A nanobody against the toxin ParE1/3/4

The target is ParE1/3/4, a toxin from Sphingomonas, or possibly one domain of it. The binding site spans helices, strands and loops, with hydrophobic side chains close to charged ones.

Target sequence: MSVFCVEPTADQRLDEIYEFTADLWGEQQADLYIQRLFDRFAAIAARRVPWRALPPDFGVPLYFARAEHHVVYWRERADRAIGIVTILHERMHQLERLRAVWEP

Starting nanobody: QVQLQESGGGLVQAGGSLRLSCAASGTISRSRFMGWYRQAPGKERELVAGITRGGWTYYADSVKGRFTISRDNAKNTVYLQMNSLKPEDTAVYYCAVPTERISLSPGDYDYWGQGTQVTVSS

This is the structural model for those sequences.
């Protein structure tokens, strides 16, 4: 079964995203936005969305996929579930990619 | 400390309906997810449905369109409306809260109710 969990860093990010959205647009909009992120987590776990792998490094493989105005980073767990590792705003994701290109 | 109390199980004919309730006590108002699991004899527990405080819902494919989960945050109570019941829905139904704030993985759950039997006769 394709299921997910939310790891501690991503959970903290969800709190931050909720608070930011609620401050600007109200709690109802924040609830809807978080629901859309959760729909995306489920779709990622089902492998129903485009994803990319980060270049190999010193650990388990990491993957990412777009979710609304954010980029979701995730990994496979030993139990075949996916772990949502962290969530970055799309602007921060773009900056990370630009830095990687700029410093060869 | 968290106590979970299921109710609403029973015997019903195929095609019938039941409504399960899970009342939570204590300070689980910070729990972001509550789930319904079921376990048939000789099988592992499986996640049937789950709901976040904000209203996001999950359903196993085997129950989509037949079961509806809802939550009353003021009462810390989750309901599972089960329609069009089939004999293969026969199981003990448990409500549960994960140790992690949000998980759909059964290995992440520390808080379980005692279970309520649902039996669907043909």
């Amino acid at each position: 079964m394709s299921v997910f969990c939310v790891e501690p860093t991503a959970d903290q990010r969800l709190d931050e995203i909720y608070e930011f959205t609620a401050d600007l647009w109200g709690e109802q909009q924040a609830d809807l936005y978080i629901q859309r992120l959760f729909d995306r987590f489920a779709a990622i776990a089902a492998r129903r969305v485009p994803w990319r792998a980060l270049p190999p490094d010193f650990g388990v493989p990491l993957y990412f996929a777009r979710a609304e105005h954010h980029v979701v980073y995730w990994r496979e767990r030993a139990d075949r579930a996916i772990g949502i590792v962290t969530i970055l705003h799309e602007r921060m994701h773009q900056l990370e990619r630009l830095r990687a290109v700029w410093e060869p | 400390q968290v106590q979970l109390q299921e109710s609403g199980g029973g015997l019903v004919q195929a095609g019938g309906s039941l409504r399960l309730s899970c009342a939570a006590s204590g300070t689980i108002s910070r729990s972001r997810f509550m789930g319904w699991y079921r376990q048939a004899p000789g099988k592992e527990r499986e996640l049937v449905a789950g709901i976040t405080r904000g209203g996001w819902t999950y359903y196993a494919d085997s129950v989509k369109g037949r079961f509806t989960i809802s939550r009353d945050n003021a009462k810390n109570t989750v309901y599972l409306q089960m329609n069009s019941l089939k004999p293969e829905d026969t199981a003990v139904y448990y409500c549960a809260v994960p140790t992690e704030r949000i998980s759909l993985s059964p290995g992440d759950y520390d808080y379980w109710g005692q279970g309520t039997q649902v039996t669907v006769s043909s």

Numbering runs sequentially along each chain, without an antibody scheme, and every mutation is in the nanobody. All structures and binding outcomes here are computational estimates, and none has been measured.

In the starting model, the nanobody's CDR3 loop makes backbone hydrogen bonds with a toxin strand, CDR2 rests against a helix, and CDR1 supplies a salt bridge. Each candidate is built from the best design so far and compared with it.

What happens with glutamate in place of Arg32 and aspartate in place of Gly54, Leu104 and Ser105? Arg32, in CDR1, pairs with toxin Asp15, and the backbone of Gly54, in CDR2, hydrogen-bonds to toxin Gln35. In CDR3, Leu104 lies against the toxin's Val3 and Phe4, while Ser105 hydrogen-bonds to its Asp79.

Result: Predicted binding is greatly reduced, with no reliable pose. The added negative charges probably suit neither the toxin's aspartates nor its hydrophobic patch.

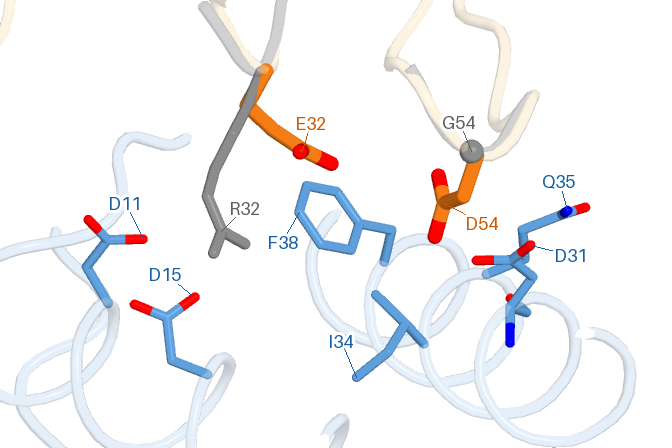
Glutamate at 32 and aspartate at 54, overlaid on the earlier pose near toxin Asp15 and Gln35, with old side chains gray, new ones orange and target residues blue. Each close-up shows one of several predicted models, with close polar atoms joined by dashes; the text goes by what most predictions agree on, which may be fewer bonds.

How about asparagine in place of Ser105 and glutamate in place of Asp108? These CDR3 residues contact the toxin's Asp79 and Arg77, the latter through a salt bridge.

Result: The modelled interaction gets much weaker, and the nanobody's placement is uncertain. Both replacements are longer, so reach may matter even when polarity and charge are preserved.

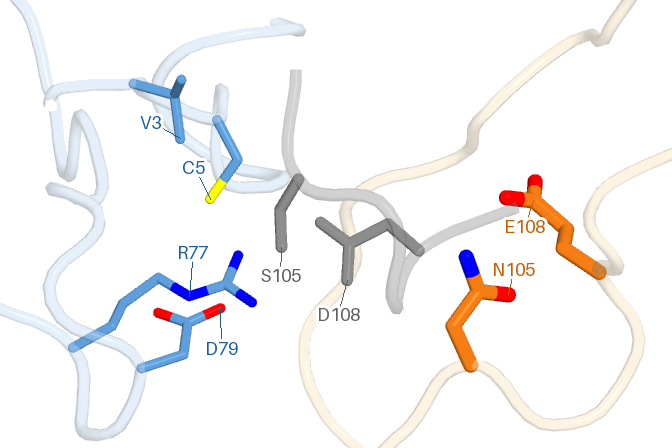
Asparagine at 105 and glutamate at 108, overlaid on the earlier pose beside toxin Arg77 and Asp79.

What do phenylalanine in place of Leu104 and isoleucine in place of Ser105 do? Leu104 touches toxin Val3 and Phe4 and shares a backbone hydrogen bond with Phe4, while Ser105 bonds to toxin Asp79.

Result: This candidate is predicted to bind more weakly. Ile105 reaches the toxin's Val3, Phe4, Cys5, Arg77 and Ala81, but Phe104 loses toxin Val3 and Ser103 leaves toxin Cys5. The added bulk may disturb how the loop sits.

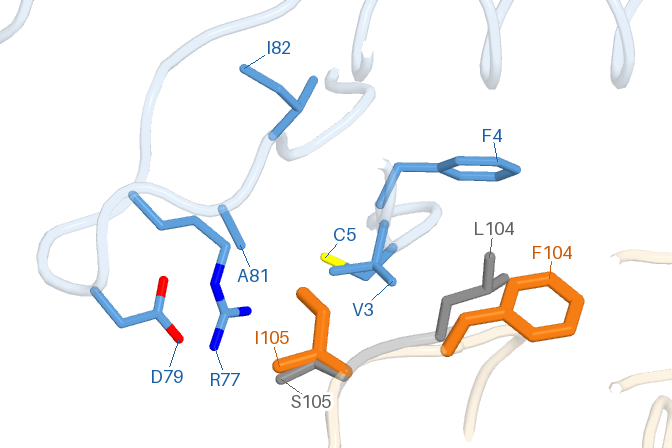
Phenylalanine at 104 and isoleucine at 105 among toxin Val3, Phe4, Cys5 and Arg77.

What about isoleucine in place of Trp56, with valine in place of both Leu104 and Ser105? Trp56, in CDR2, covers the toxin's Phe4, Gln35 and Phe38 and hydrogen-bonds to its Asp39. The CDR3 pair still meets toxin Val3, Phe4 and Asp79.

Result: Predicted binding is reduced, and no dependable pose emerges. Shrinking hydrophobic side chains in both loops at once may remove too much packing.

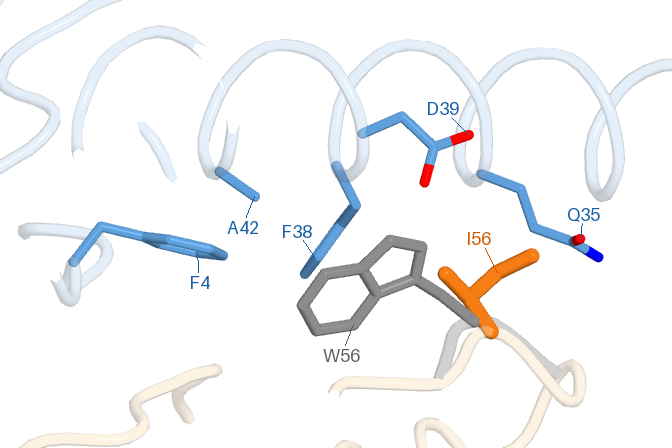
Isoleucine at 56, overlaid on the earlier pose near toxin Phe4, Gln35, Phe38 and Asp39.

What does valine in place of Ser105 do alone? The serine's hydrogen bond to toxin Asp79 is at stake.

Result: Predicted binding is improved, making this the best design so far. Val105 rests against toxin Arg77, probably along the nonpolar part of its side chain. That packing seems worth more than a hydrogen bond that water could also supply.

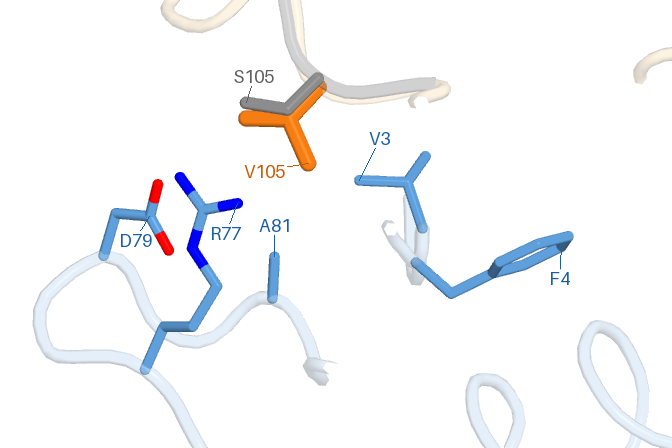
Valine at 105 beside toxin Arg77, Asp79 and Ala81.

What follows from valine in place of Tyr58, alanine in place of Pro98 and asparagine in place of Glu100? Neither Tyr58 in CDR2 nor the two CDR3 residues touch the toxin consistently.

Result: The modelled interaction gets stronger, and all three mutations are kept. Val58 meets toxin Phe4, while Trp56 leaves toxin Phe4 and Asp39 to gain Tyr18, Ile34 and a hydrogen bond to the Asp31 backbone. The smaller valine may let CDR2 settle differently, though the CDR3 mutations could contribute without touching the target.

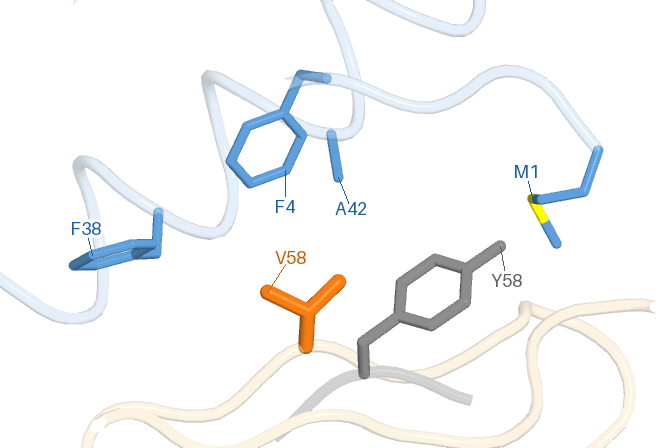
Valine at 58 near toxin Phe4 and Phe38.

How does the design respond to arginine in place of Thr52, tyrosine in place of Val58, threonine in place of Ser103 and asparagine in place of Leu104? In order, the old residues touch the toxin's Phe38, Phe4, Cys5, and Val3 together with Phe4.

Result: It is predicted to bind far more weakly. Arg52 forms salt bridges with toxin Asp11 and Asp15, Tyr58 meets toxin Phe38, and Thr103 and Asn104 stay on the strand. But positions 58 and 104 both stop packing against toxin Phe4, a loss the new salt bridges apparently cannot offset.

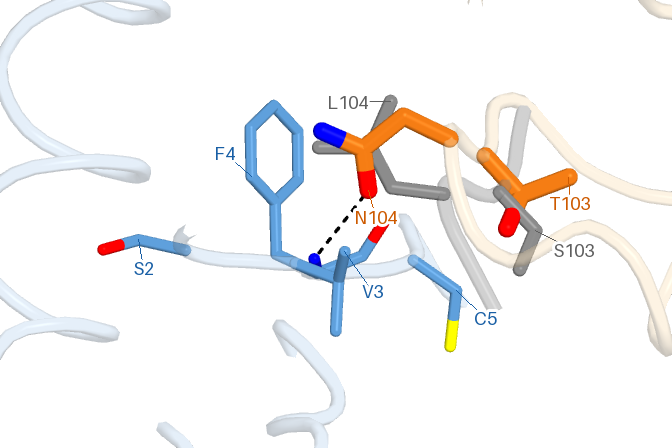
Threonine at 103 and asparagine at 104 along toxin Val3, Phe4 and Cys5.

What comes of tyrosine in place of Arg32 and glutamate in place of Asp108? Arg32 now pairs with toxin Asp11, and Asp108 with toxin Arg77.

Result: Predicted binding is sharply reduced. Glu108 keeps its salt bridge, but Tyr32 finds no steady partner, and the pose shifts, pulling Trp56 from toxin Tyr18, Asp31 and Ile34. Either the lost charge or the longer acid could be responsible.

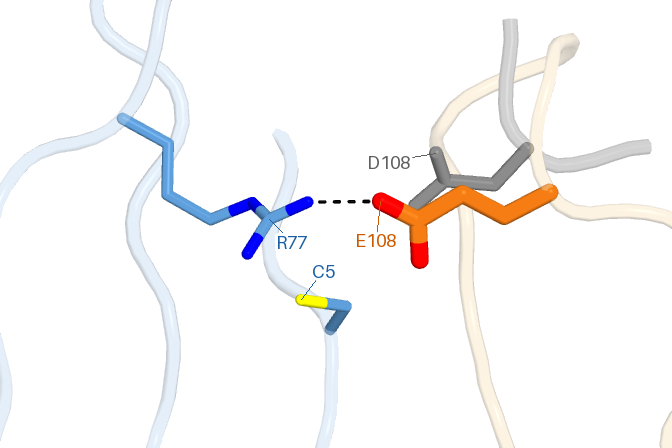
Glutamate at 108 with toxin Cys5 and Arg77.

And leucine in place of Thr99, with serine in place of Gly107? Neither CDR3 residue has a lasting contact with the toxin.

Result: The candidate is predicted to bind more tightly and becomes the best design so far. Ser107 only grazes toxin Arg77 and Asp79, Leu99 makes no steady contact, and Thr57 loses a hydrogen bond to toxin Gln35. The contacts do not explain the gain, though replacing glycine may steady the loop.

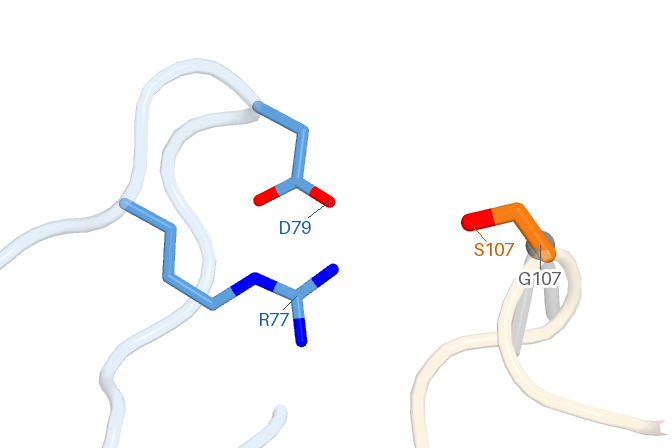
Serine at 107 near toxin Arg77 and Asp79.

What happens with threonine in place of Ile28, tyrosine in place of Phe33, isoleucine in place of Trp56 and leucine in place of Tyr109? Only Trp56 touches the toxin steadily, at Tyr18, Asp31, Ile34, Gln35 and Phe38.

Result: Predicted binding is improved, and all four mutations carry forward. Ile56 keeps toxin Ile34, Gln35 and Phe38, framework residue Leu47 reaches toxin Val3, and Val105 gains toxin Phe4 and Ala81. The nanobody may be seating closer to the strand. Isoleucine at 56 also appeared in a candidate predicted to bind more weakly, so its value may depend on the other mutations.

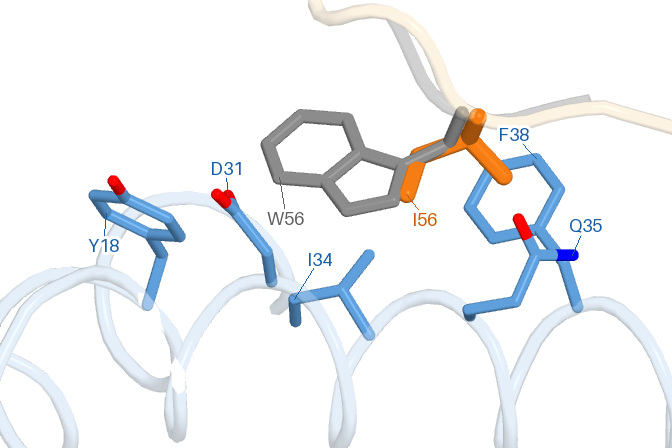
Isoleucine at 56 beside toxin Ile34, Gln35 and Phe38.

How about tyrosine in place of Thr52, histidine in place of Tyr59 and valine in place of Asp108? Thr52 sits against toxin Phe38, Tyr59 brushes toxin Met1, and Asp108 pairs with toxin Arg77.

Result: The modelled interaction becomes much weaker, with no credible pose. Valine cannot form the salt bridge, and a ring at 52 may crowd toxin Phe38.

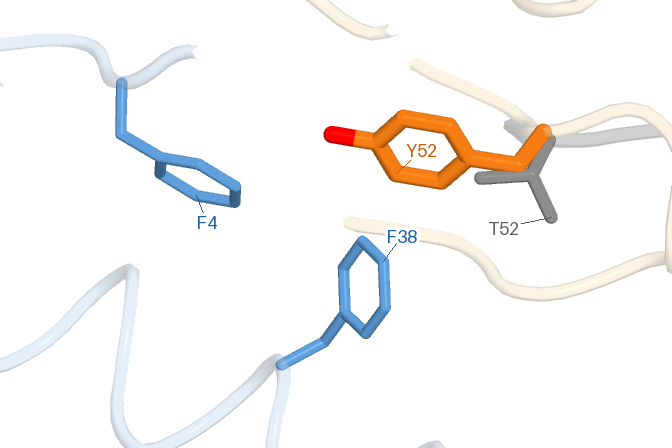
Tyrosine at 52, overlaid on the earlier pose near toxin Phe4 and Phe38.

What do isoleucine in place of Ser31, lysine in place of Arg32 and glycine in place of Asn100 do? Of these, only Arg32 has a steady partner, toxin Asp11.

Result: Predicted binding is essentially unchanged, and the mutations are not kept. Lys32 preserves the salt bridge, suggesting that either positive side chain serves, and the other two positions still lack steady contacts.

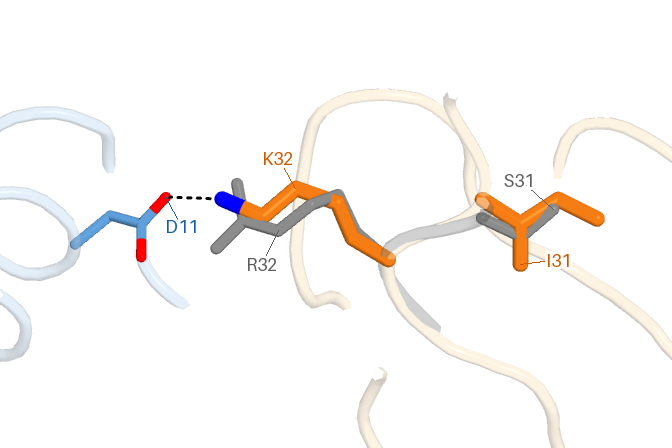
Isoleucine at 31 and lysine at 32 near toxin Asp11.

What about arginine in place of Ile102 and leucine in place of Asp108? Ile102, in CDR3, nestles against toxin Val6 and Phe38 and shares a backbone hydrogen bond with Val6. Asp108 holds toxin Arg77.

Result: This version is predicted to bind far more weakly and cannot be placed with confidence. It puts a charge on a hydrophobic patch and removes one from a salt bridge, and either could be costly.

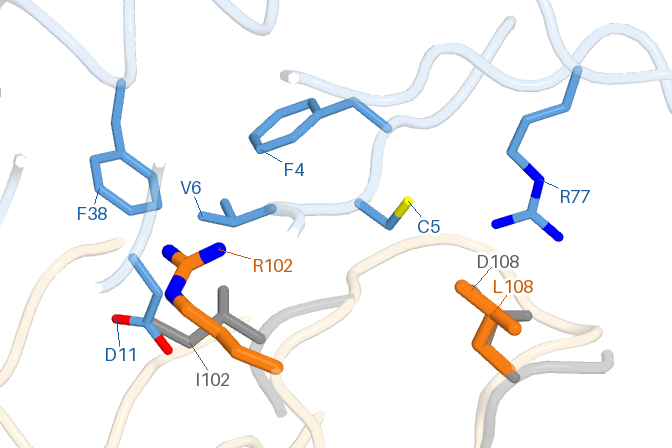
Arginine at 102 and leucine at 108, overlaid on the earlier pose near toxin Val6, Phe38 and Arg77.

What does threonine in place of Gly55 do? This CDR2 glycine only skims toxin Gln35.

Result: The modelled interaction stays about the same, so glycine remains. Thr55 lightly touches toxin Asp31 and Gln35, while Arg53 gains packing with toxin Leu14 and salt bridges with Asp11 and Asp15. Exposed salt bridges compete with water, which may be why they bring no net gain.

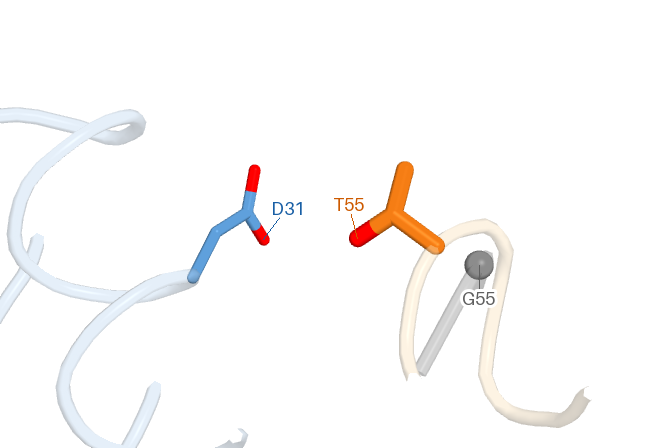
Threonine at 55 near toxin Asp31.

What follows from isoleucine in place of Thr28, proline in place of Ala98 and valine in place of Leu104? The first two restore starting residues at positions without steady contacts, while Leu104 lies against toxin Val3 and Phe4.

Result: Predicted binding is reduced. Val104 keeps the same partners and backbone bond, and Arg32 adds a salt bridge to toxin Asp15, so the contacts offer no clear explanation. Valine may fill the space less well, or proline may reshape CDR3.

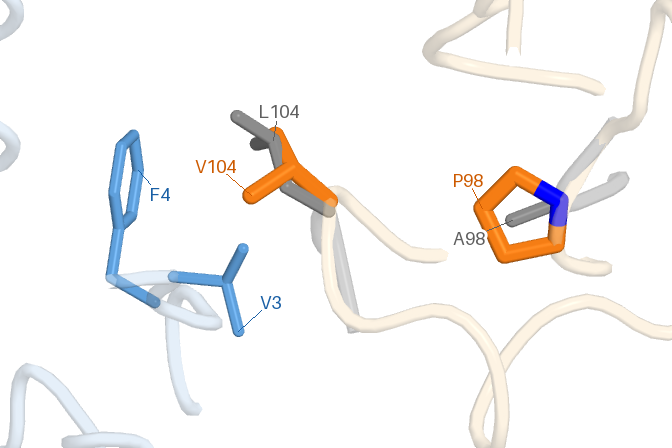
Proline at 98 and valine at 104, with toxin Val3 and Phe4.

How does CDR3 respond to leucine in place of Ile102, proline in place of Val105 and arginine in place of Asp108? Ile102 touches toxin Val6 and Phe38, Val105 touches toxin Val3, Phe4, Arg77 and Ala81, and Asp108 pairs with that arginine.

Result: The modelled interaction weakens greatly, and no trustworthy pose is found. Arg108 would face a like charge, and proline may bend the backbone beside the paired strand.

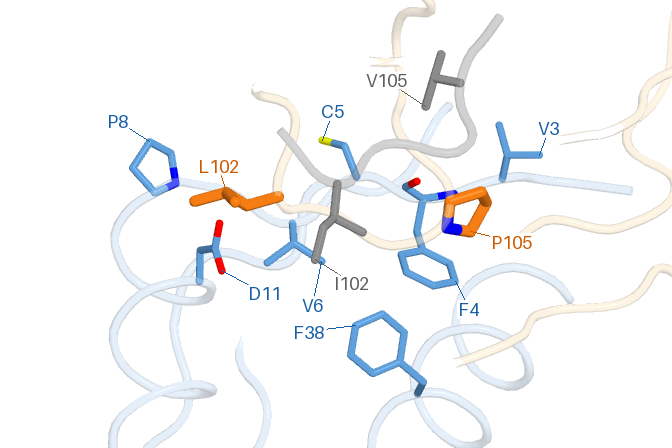
Leucine at 102 and proline at 105, overlaid on the earlier pose near toxin Val3, Phe4, Val6 and Phe38.

What comes of leucine in place of Val58, valine in place of Arg101 and tyrosine in place of Asp108? Val58 touches toxin Phe4, while toxin Arg77 lies near the like-charged Arg101 and pairs with Asp108.

Result: Predicted binding is greatly reduced, and the pose is uncertain. Any relief of repulsion at 101 seems outweighed, perhaps by losing the salt bridge or by crowding at 58.

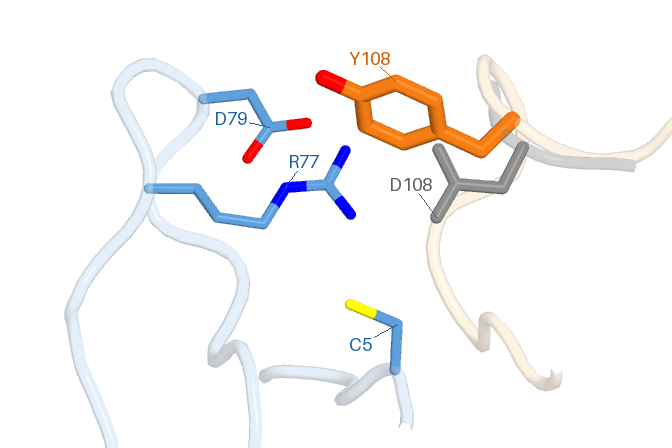
Tyrosine at 108, overlaid on the earlier pose near toxin Arg77 and Asp79.

What about serine in place of Gly55, asparagine in place of Ile56, tryptophan in place of Val58 and threonine in place of Ser107? Ile56 rests on toxin Ile34, Gln35 and Phe38, and Val58 on toxin Phe4. The other two make only glancing contacts.

Result: The candidate is predicted to bind more weakly. Asn56 hydrogen-bonds to toxin Gln35 but loses Ile34, and Trp58 spans toxin Phe4 and Phe38. Meanwhile Thr52 leaves toxin Phe38 and Val105 leaves toxin Phe4, suggesting that the large ring displaces other packing.

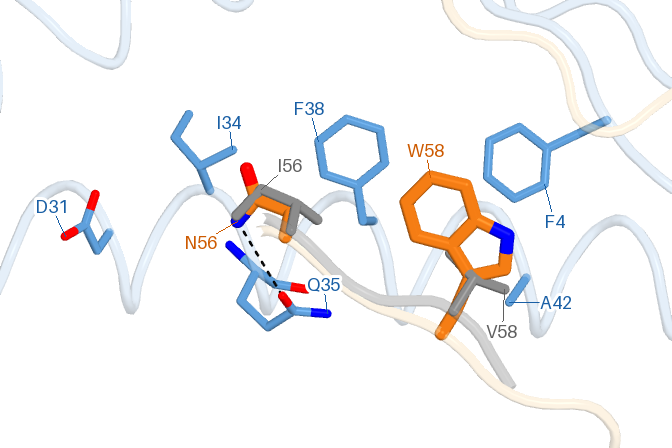
Asparagine at 56 and tryptophan at 58 near toxin Phe4, Ile34, Gln35 and Phe38.

What happens with leucine in place of Ile102 and isoleucine in place of both Ser103 and Leu104? This stretch follows the toxin's strand from Val6 to Val3, with Ile102 also touching toxin Phe38.

Result: The modelled interaction gets much weaker. All three positions keep their partners, and only the contact between Thr52 and toxin Phe38 disappears, which hardly explains so large a drop. Side-chain branching and size may matter closely here.

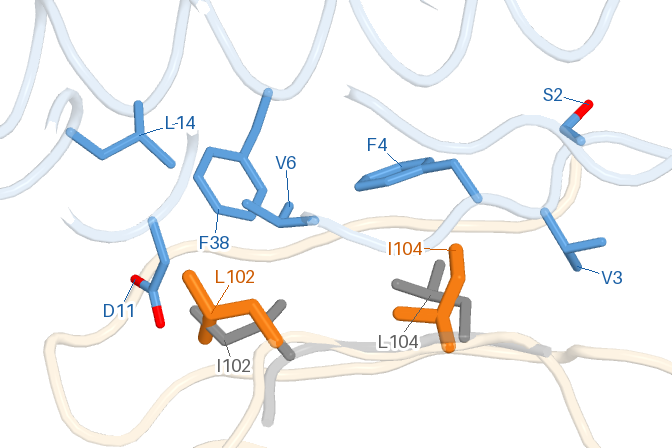
Leucine at 102 and isoleucine at 104 beside toxin Val3, Phe4, Val6 and Phe38.

The best design overall carries Thr28, Tyr33, Ile56, Val58, Ala98, Leu99, Asn100, Val105, Ser107 and Leu109. It has a confidently modelled interface and is predicted to bind far more tightly than the starting nanobody.

Final sequence: QVQLQESGGGLVQAGGSLRLSCAASGTTSRSRYMGWYRQAPGKERELVAGITRGGITVYADSVKGRFTISRDNAKNTVYLQMNSLKPEDTAVYYCAVALNRISLVPSDLDYWGQGTQVTVSS

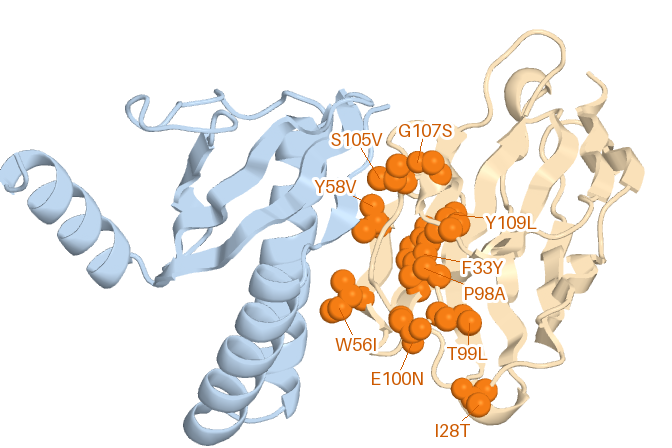
The final complex, with the target pale blue, the nanobody pale orange and side chains that differ from the start as orange spheres.

The predictions favor a CDR3 whose backbone pairs with the toxin's Phe4 and Val6, with isoleucine at 102, a small residue at 103 and leucine at 104. Valine at 105, against toxin Val3, Phe4, Arg77 and Ala81, is the only improvement traced to a single mutation. In CDR2, they favor the compact Thr52, Ile56 and Val58 around toxin Phe38, Ile34 and Phe4.

Around that hydrophobic core, they favor aspartate at 108 for toxin Arg77 and arginine or lysine at 32 for toxin Asp11. Every candidate that alters 102, 104 or 108 is predicted to bind more weakly, although none tests those positions alone. The models argue against charges on the hydrophobic patch, bulky side chains at 52 or 58, and giving up close packing for extra salt bridges.